The target was 5-formyltetrahydrofolate cyclo-ligase from Sutterellaceae.

Target sequence: MFEKTFFRKECLKRRKRLDLKAQTKAIAAHIEYFFEQHPFEIVGFYVPIHNEIDLQPVLMKLKEKQAIKTLALPKISKGQMRYGVWVPGQDLVKDDAQVPAPRIITEVKPRCLLIPCLAIDGQGYRLGYGGGWYDRYLSQIDIELTIGVLSEDFVFGRFSHEPHDRPLSGWVCENGFTWVKPPRQ

Starting nanobody, numbered sequentially along the chain: EVQLQASGGGFVQPGGSLRLSCAASGATFSNAAMGWFRQAPGKEREFVSAISTDGSGTHYYADSVKGRFTISRDNSKNTVYLQMNSLRAEDTATYYCAWLDFDDKTLEFRYWGQGTQVTVSS

This is the structural model for those sequences.
């Protein structure tokens, strides 16, 4: 029997105890290679909290290389999650979910999202912090590519999901990318 | 193969107390949890409490039992206990214990032992 609240707390506690420097380096290398081969105009990412994988250095490098034109951060305000342009060095303020976000949002619609996950299963269903913000955003907007970011330690075979949950396109861990969507020939 | 043995159930009046035990044998896992579940007649099995058996000692309670039930463990006996205080009629159920092995990557409690009956009635 899967108990979602228990597993959120346990995964978070286990992640907070890990030193993820080696995993971050490996994931960053996979991310760099992927976006050099698959450029995107606008990529949404995240400010790492609670020992999430920090992708800012590699994403700035990809922006400098023109593999990504615009980086965007989510902001939760007035019951909605939107993505706003991120300018390196700008001051960030806590949003309504206490996550750092741009003070003034210039809204953009990324075609690729890098999404932090506490856990993910082999069908691409992610375990988040329980606020449901990514699930709601993805239910309202069709995103070309959604990529979970986490250590392999939190990749599981299968766990229960709600009928309204939306699977991601795939995920990246220290061992590389795994895609859930059937490949096209 | 993990085997679980739940015991300690019985008949008690409202406001009373019972202590359940769940002993595990057949394996010692460094990355596991033990959980308590219950099933009343005509209802689905529901989560009650869990405790991690790794070094973290993390424990958790369903809202319906928080403050009244206490989960604990004795690592030397590979046994988990559920102290149930301030019992109510709605706590009447068969109580089951189960084992979760984080290393098998399934995130499911398994190896359900036979339940122990708890009856709370005047």
């Amino acid at each position: 029997m899967f108990e979602k609240t228990f597993f959120r707390k346990e995964c978070l506690k286990r992640r907070k105890r890990l030193d993820l420097k080696a995993q971050t380096k490996a994931i960053a290398a996979h991310i760099e290679y992927f976006f050099e081969q698959h450029p995107f105009e606008i990529v949404g990412f995240y400010v790492p909290i609670h020992n999430e994988i920090d992708l800012q250095p590699v994403l700035m490098k990809l922006k400098e290389k023109q593999a990504i034109k615009t980086l965007a951060l989510p902001k939760i305000s007035k019951g909605q999650m939107r993505y706003g342009v991120w300018v390196p060095g700008q001051d960030l303020v806590k949003d309504d979910a206490q996550v750092p976000a741009p003070r003034i949002i210039t809204e953009v619609k990324p075609r690729c999202l890098l999404i932090p996950c506490l856990a993910i299963d082999g069908q691409g269903y992610r375990l988040g912090y329980g606020g449901g913000w990514y699930d709601r955003y993805l239910s309202q907007i069709d995103i070309e590519l959604t990529i979970g970011v986490l250590s392999e330690d939190f990749v599981f075979g299968r766990f229960s999901h709600e009928p309204h949950d939306r699977p991601l396109s795939g995920w990246v861990c220290e061992n590389g990318f795994t895609w859930v969507k059937p490949p096209r020939q | 193969e993990v085997q679980l043995q739940a015991s300690g159930g019985g008949f008690v009046q409202p406001g009373g107390s019972l202590r359940l035990s769940c002993a595990a044998s057949g394996a010692t896992f460094s990355n596991a949890a033990m959980g308590w579940f219950r099933q009343a007649p005509g209802k689905e099995r529901e989560f009650v409490s869990a405790i991690s058996t790794d070094g973290s000692g993390t424990h958790y309670y369903a809202d319906s039992v928080k403050g009244r039930f206490t989960i604990s463990r004795d690592n030397s006996k590979n046994t988990v206990y559920l102290q149930m205080n301030s019992l109510r009629a709605e706590d009447t159920a068969t109580y089951y214990c189960a084992w979760l092995d984080f290393d098998d990557k399934t995130l499911e409690f398994r190896y359900w032992g036979q339940g122990t009956q708890v009856t709370v009635s005047s």

All structures and outcomes described here were computed, and none was tested by experiment.

The first variant changed the binder's Asp54 to Ser in CDR2 and scored below the starting design, which remained the template. Asp54 had only grazed the target's Arg17, and the serine variant could not be placed reliably on the target. Losing a negative charge near that arginine may have mattered, but there were no new contacts to examine.

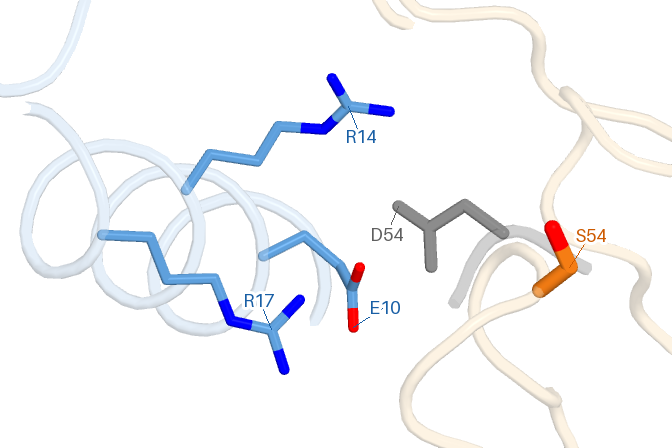
Asp54 to Ser, with the old side chain in gray, the new one in orange and the target's Glu10, Arg14 and Arg17 in blue. Each close-up shows one of several predicted models, with close polar atoms joined by dashes; the discussion ignores those that don't recur across predictions.

Asp54 to Trp, together with Leu107 to Thr in CDR3, scored above the template and replaced it. The tryptophan lay against the target's Arg14 and Arg17, a sensible pairing because arginine stacks well on aromatic rings. Thr107 kept the leucine's contacts with target Phe7, Phe156 and Phe159 but gave up Phe2. The binder also gained hydrogen bonds from its Gly57 backbone to target Lys13 and from Thr58 to target Glu10. Neither substitution could be credited alone.

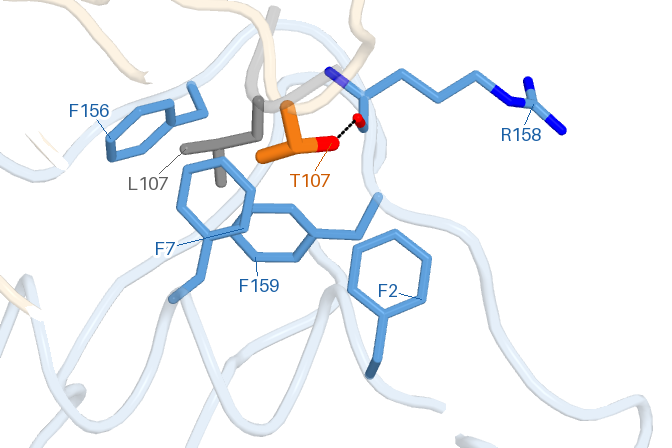
Leu107 to Thr among the target's Phe2, Phe7, Phe156 and Phe159.

Ser52 to Arg with Gly55 to Ala, both in CDR2, was predicted to be very harmful and was discarded. Ser52 had formed a hydrogen bond with the target's Glu10, while Gly55 had just reached its Arg17. No dependable model of the complex emerged. Arginine would complement glutamate in charge, so its length may have been the difficulty, or the alanine may have restricted the loop.

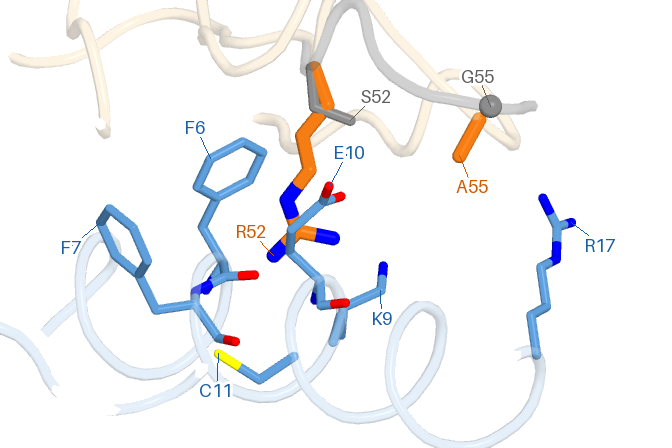
Ser52 to Arg and Gly55 to Ala, laid onto the template's pose near target Phe6, Glu10 and Arg17.

Changing Gly55 to Asp was predicted to be helpful, and this variant became the template. Where glycine had offered no side chain, the aspartate formed a salt bridge with the target's Arg17. The hydrogen bond between the binder's Gly57 backbone and target Lys13 disappeared, but pairing an acid with this basic stretch of helix apparently outweighed the loss.

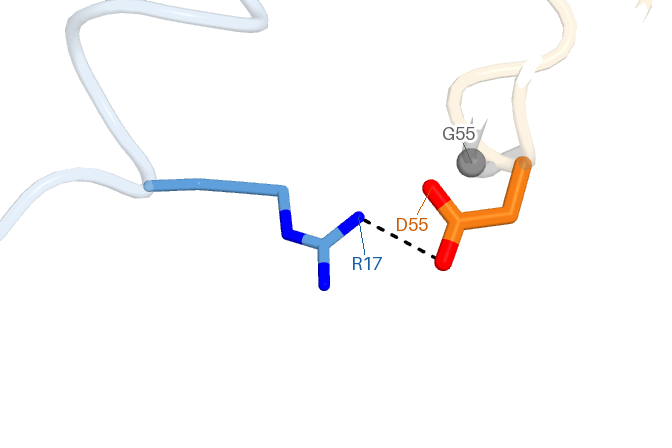
Gly55 to Asp beside the target's Arg17.

A variant combining Ser52 to Tyr with Thr58 to Ile in CDR2 scored far below the template and was dropped. Both original hydroxyls had hydrogen-bonded to the target's Glu10, and Thr58 had also rested against its Phe6 and Lys9. The variant's placement was uncertain. Isoleucine has no hydroxyl and tyrosine holds its own much farther out, so the glutamate may have lost both partners.

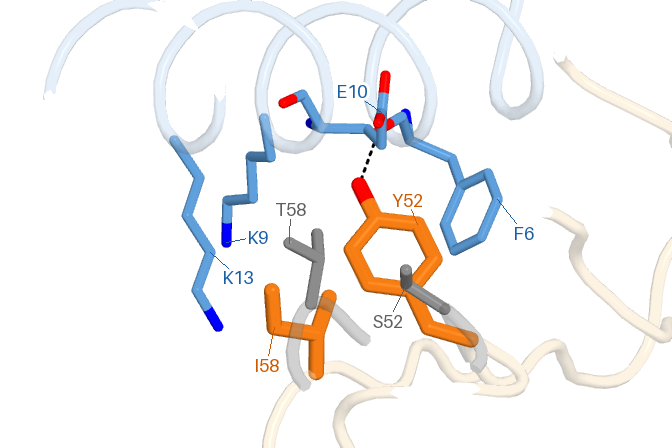
Ser52 to Tyr and Thr58 to Ile with target Phe6, Lys9, Glu10 and Lys13.

In CDR3, Phe102 to Trp with Thr106 to Phe was predicted to be strongly harmful, leaving the template unchanged. Phe102 had packed against the target's Phe7, Glu10 and Arg14, and the tryptophan exchanged Arg14 for Phe156. Position 106 remained at the fringe, brushing target Phe156 and Arg158 instead of Phe7 and Phe156. These modest shifts did not explain so large a drop, although the new phenylalanine may have been left poorly buried.

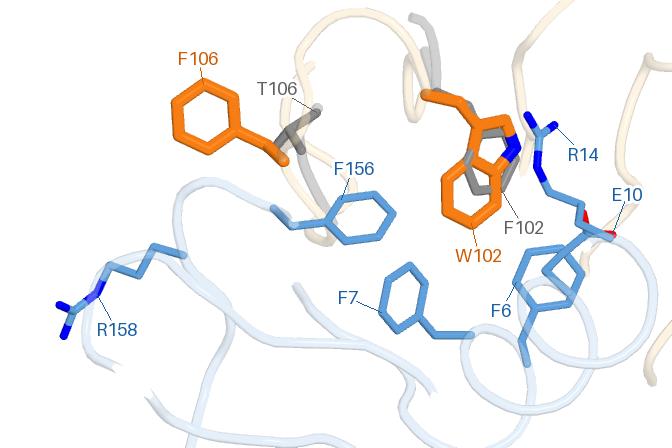
Phe102 to Trp and Thr106 to Phe near target Phe7, Glu10, Arg14, Phe156 and Arg158.

Ser52 to Val with Phe102 to Ile scored far below the template and was not kept. The prediction gave no trustworthy arrangement of the two proteins. Valine could not reproduce the serine's hydrogen bond to target Glu10, and isoleucine lacked the flat ring that had lain against target Phe7 and Arg14. Either loss could have been responsible.

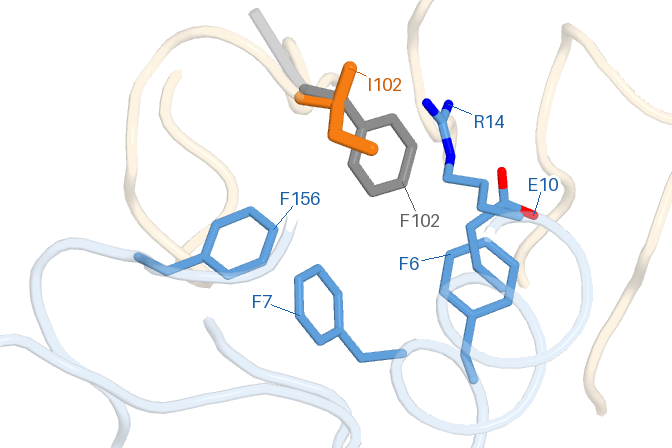
Phe102 to Ile, laid onto the template's pose near target Phe7, Glu10 and Arg14.

Asn31 to Trp in CDR1, paired with Thr107 to Ala, scored above the template, and both were carried forward. Asn31 had hydrogen-bonded to the target's Arg14. The tryptophan bonded to Glu10 instead and spread across Cys11, Arg14, Phe154 and Phe156, bridging the target's helix and a neighbouring loop. Alanine retained contacts with target Phe2, Phe7 and Phe159, but lost the threonine's contact with Phe156 and its hydrogen bond to the Arg158 backbone. The broad tryptophan contact was the likelier source of the gain, though it was not tested alone.

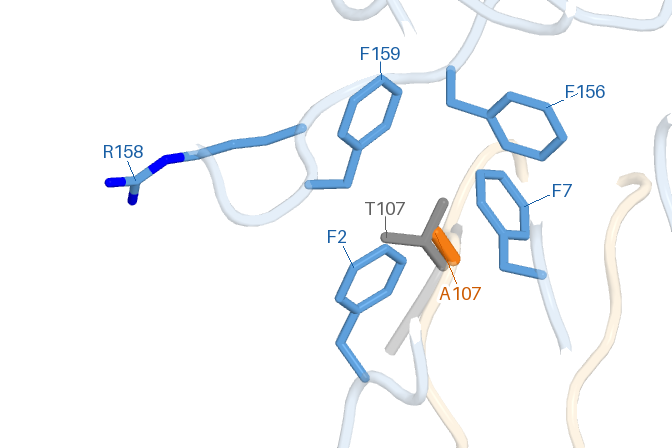
Thr107 to Ala among target Phe2, Phe7, Phe156, Arg158 and Phe159.

The combination of Ser56 to Asn in CDR2 and Phe102 to Pro was predicted to be severely harmful and was set aside. Ser56 had scarcely met the target's Lys13 and Arg17, whereas Phe102 had by then settled against its Phe7, Glu10 and Phe156. The variant could not be positioned with confidence. Proline removed the aromatic ring and may also have distorted CDR3, making it the more probable cause.

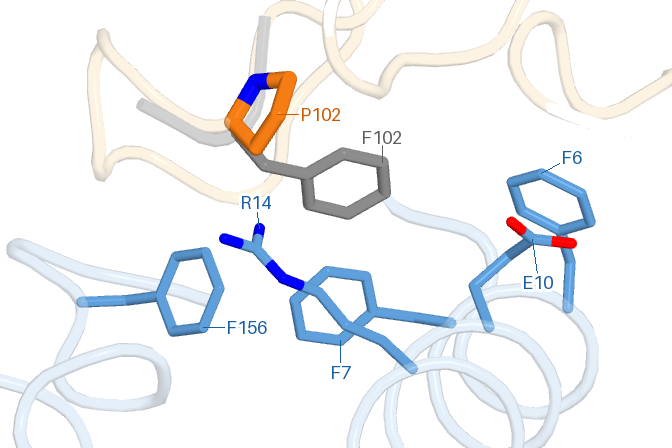
Phe102 to Pro with the target's Phe7, Glu10 and Phe156.

Ile51 to Val in CDR2 was predicted to be harmless but no improvement, so the template kept isoleucine. That residue had made only glancing contact with the target's Phe6, and valine made no persistent contact. The binder's Thr58 lost its hold on target Glu10 without evident cost, suggesting that this particular interaction was dispensable.

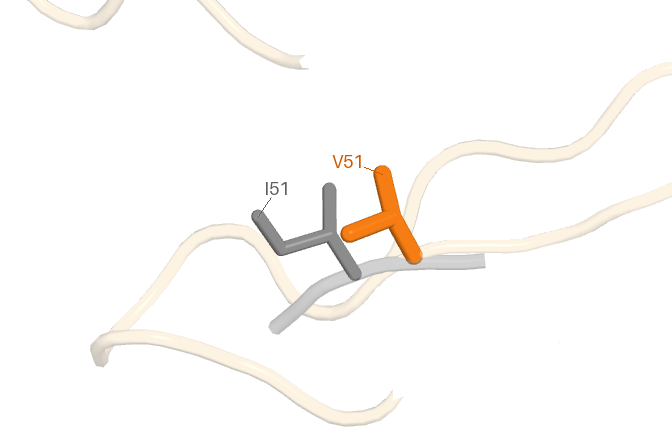
Ile51 to Val, with no target residue close enough to be drawn.

With Thr58 to Ile and, in CDR3, Lys105 to Leu, the design scored far below the template, and neither was retained. Isoleucine packed against the target's Phe6, Glu10 and Lys13 but could not keep the hydrogen bond to Glu10. Leucine preserved the main-chain hydrogen bond with target Gly157 while losing the lysine's bond to the Glu152 backbone. Because the Thr58 bond had seemed dispensable in the Ile51 variant, suspicion fell more on the missing lysine, although the isoleucine could not be cleared.

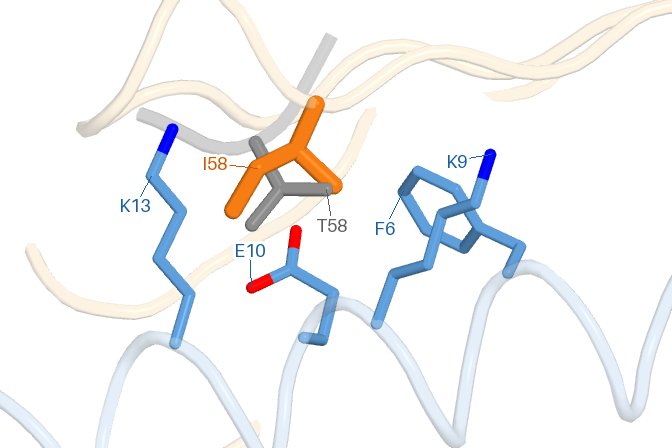
Thr58 to Ile beside target Phe6, Lys9, Glu10 and Lys13.

Ala33 to Val in CDR1 scored above the template and was adopted. Alanine had touched the target's Phe6, whereas valine reached its Phe2 and Glu10. The surroundings adjusted as well: the binder's framework residue Phe47 moved from target Glu3 to Phe6, and its Ser52 and Thr58 gained hydrogen bonds to target Lys13, with Thr58 giving up its bond to Glu10. A slightly larger nonpolar side chain seemed to seat the helix better.

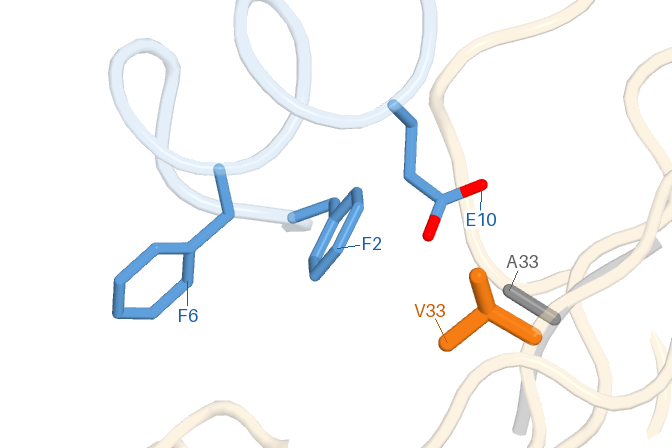
Ala33 to Val with the target's Phe2, Phe6 and Glu10.

Lys105 to Phe with Glu108 to Asp, both in CDR3, was predicted to be very harmful, and the template stood. The lysine had hydrogen-bonded to the backbone of target Glu152, Asp153 and Gly157, and Glu108 had leaned on target Met1. No reliable complex was obtained. A phenyl ring cannot donate hydrogen bonds as the lysine's amino group does, which plausibly made it a poor match for this acidic loop.

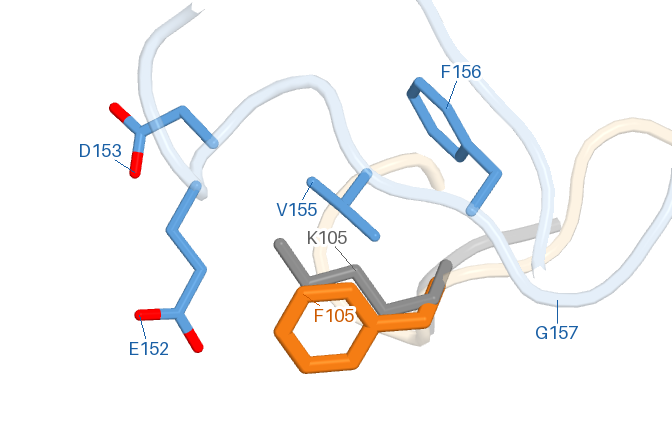
Lys105 to Phe near target Glu152, Asp153, Phe156 and Gly157.

Phe29 to Ser in CDR1 with Glu108 to Asp scored above the template and took its place. Neither residue at position 29 held a steady contact with the target, and the shorter Asp108 only skimmed target Met1. However, the binder's Ser30 gained hydrogen bonds to target Arg14, and its Phe47 picked up target Phe2. Any benefit therefore appeared indirect, perhaps through a rearranged CDR1. The tolerance of Asp108 here also pointed to Phe105 as the problem in the preceding variant.

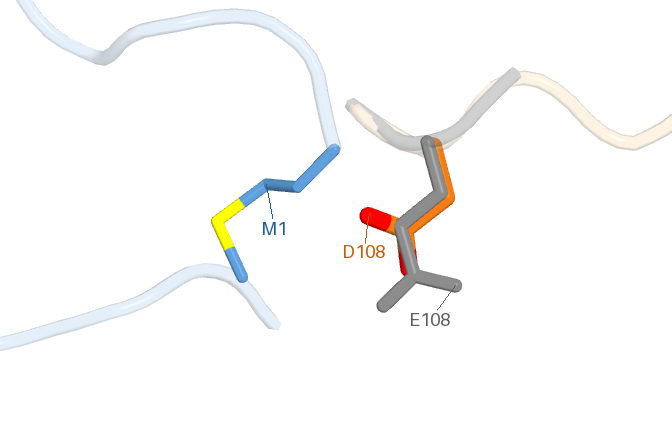
Glu108 to Asp beside the target's Met1.

On its own, Trp31 to Arg scored far below the template and was rejected. The tryptophan had engaged target Glu10, Cys11, Arg14, Phe154 and Phe156, and with arginine the binder had no well-defined position. Arginine probably could not cover that partly aromatic surface in the same way, and it would have brought a positive charge close to target Arg14.

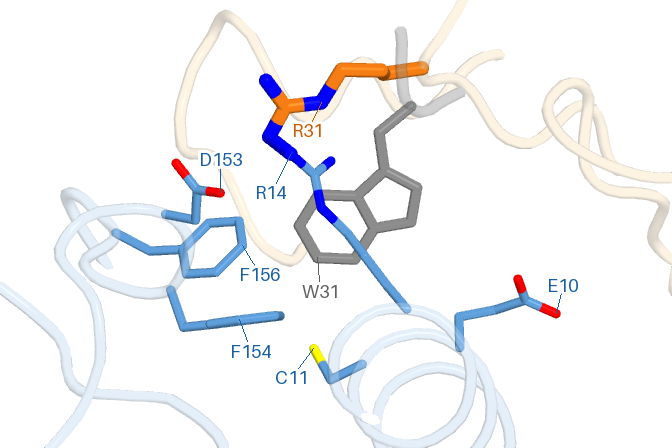
Trp31 to Arg among target Glu10, Cys11, Arg14, Phe154 and Phe156.

Ser30 to Gly in CDR1 scored about level with the template, which kept its serine. The hydrogen bonds to target Arg14 vanished, and glycine made no lasting contact in their place. Those bonds apparently contributed little, so they were unlikely to explain the earlier gain in the variant carrying Ser29.

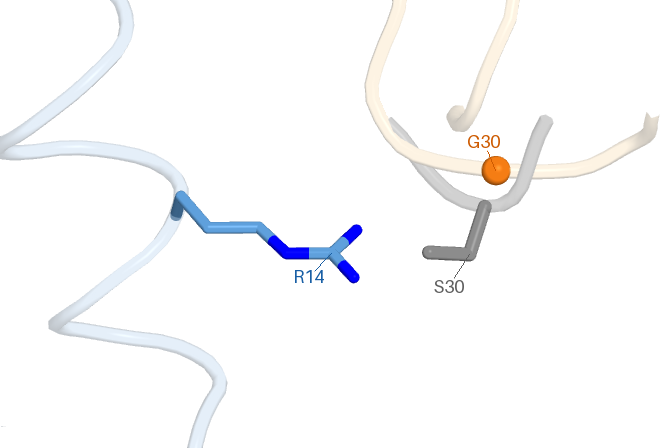
Ser30 to Gly next to the target's Arg14.

Trp31 to Asn with Trp54 to Asp, restoring both starting residues, was predicted to be harmful and was not carried forward. Asn31 offered a hydrogen bond to target Arg14 in place of the tryptophan's broad packing. Trp54 had bonded to target Glu10 and lain along Lys13, Arg14 and Arg17; the aspartate formed salt bridges with Lys13 and Arg17 but sat close to the like charge of Glu10. Meanwhile, the binder's Asp55 lost its own salt bridge to Lys13. The new polar contacts seemingly did not repay the lost aromatic surface.

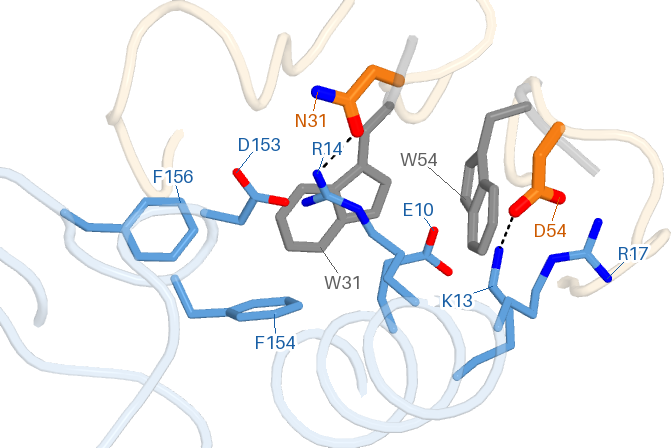
Trp31 to Asn and Trp54 to Asp with target Glu10, Lys13, Arg14, Arg17, Phe154 and Phe156.

Val33 to Thr scored far below the template, so valine stayed. Threonine touched the target's Phe6 instead of Phe2 and Glu10. The binder's Phe47 also left Phe6, and its Ser52 lost the hydrogen bond to target Lys13, undoing contacts that had arrived with valine. Since the two side chains are nearly the same shape, the likely problem was a hydroxyl in a largely nonpolar setting.

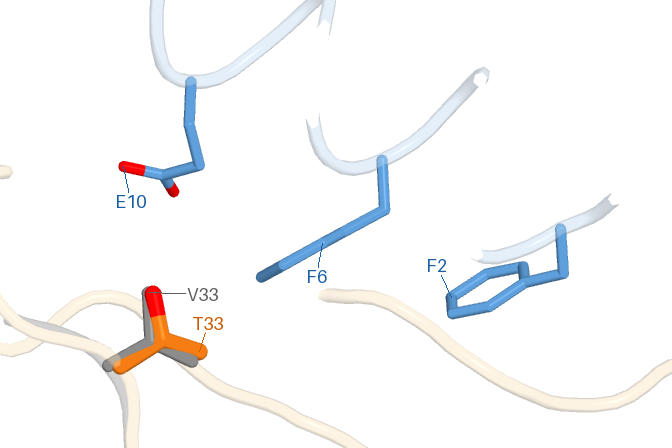
Val33 to Thr with target Phe2, Phe6 and Glu10.

The best design overall carried Phe29 to Ser, Asn31 to Trp, Ala33 to Val, Asp54 to Trp, Gly55 to Asp, Leu107 to Ala and Glu108 to Asp. It scored far above the starting nanobody, and its interface was predicted with confidence.

Final sequence: EVQLQASGGGFVQPGGSLRLSCAASGATSSWAVMGWFRQAPGKEREFVSAISTWDSGTHYYADSVKGRFTISRDNSKNTVYLQMNSLRAEDTATYYCAWLDFDDKTADFRYWGQGTQVTVSS

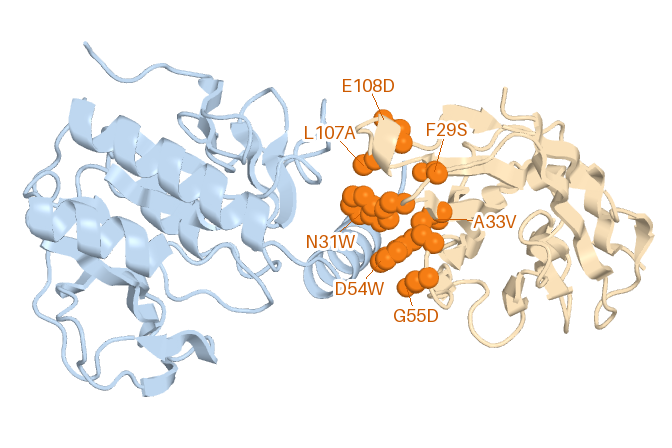
The whole final complex, with the target in pale blue, the binder in pale orange and the side chains that differ from the start as orange spheres.

The predictions favored a binder that covered the target's helix from Phe6 to Arg17 along with the nearby Phe2, Phe154 and Phe156. Aromatic side chains carried much of that interface: the binder's Trp31 between helix and loop, Trp54 along the basic side chains, and Phe102 against the phenylalanines. Single substitutions supported tryptophan at position 31, a small, branched, nonpolar residue at 33, and an acid at 55 facing target Arg17. Paired substitutions suggested, less certainly, keeping Trp54 and Phe102, a small hydroxyl at 52 for target Glu10 and Lys13, and lysine at 105 for the loop around target Glu152.

The predictions disfavored arginine at binder position 31, threonine at 33 and serine at 54, as well as every variant that enlarged Ser52, replaced Phe102, put isoleucine at 58 or made position 105 hydrophobic. Smaller side chains were tolerated at positions 29, 30, 51, 107 and 108, which appeared to leave the most room for change.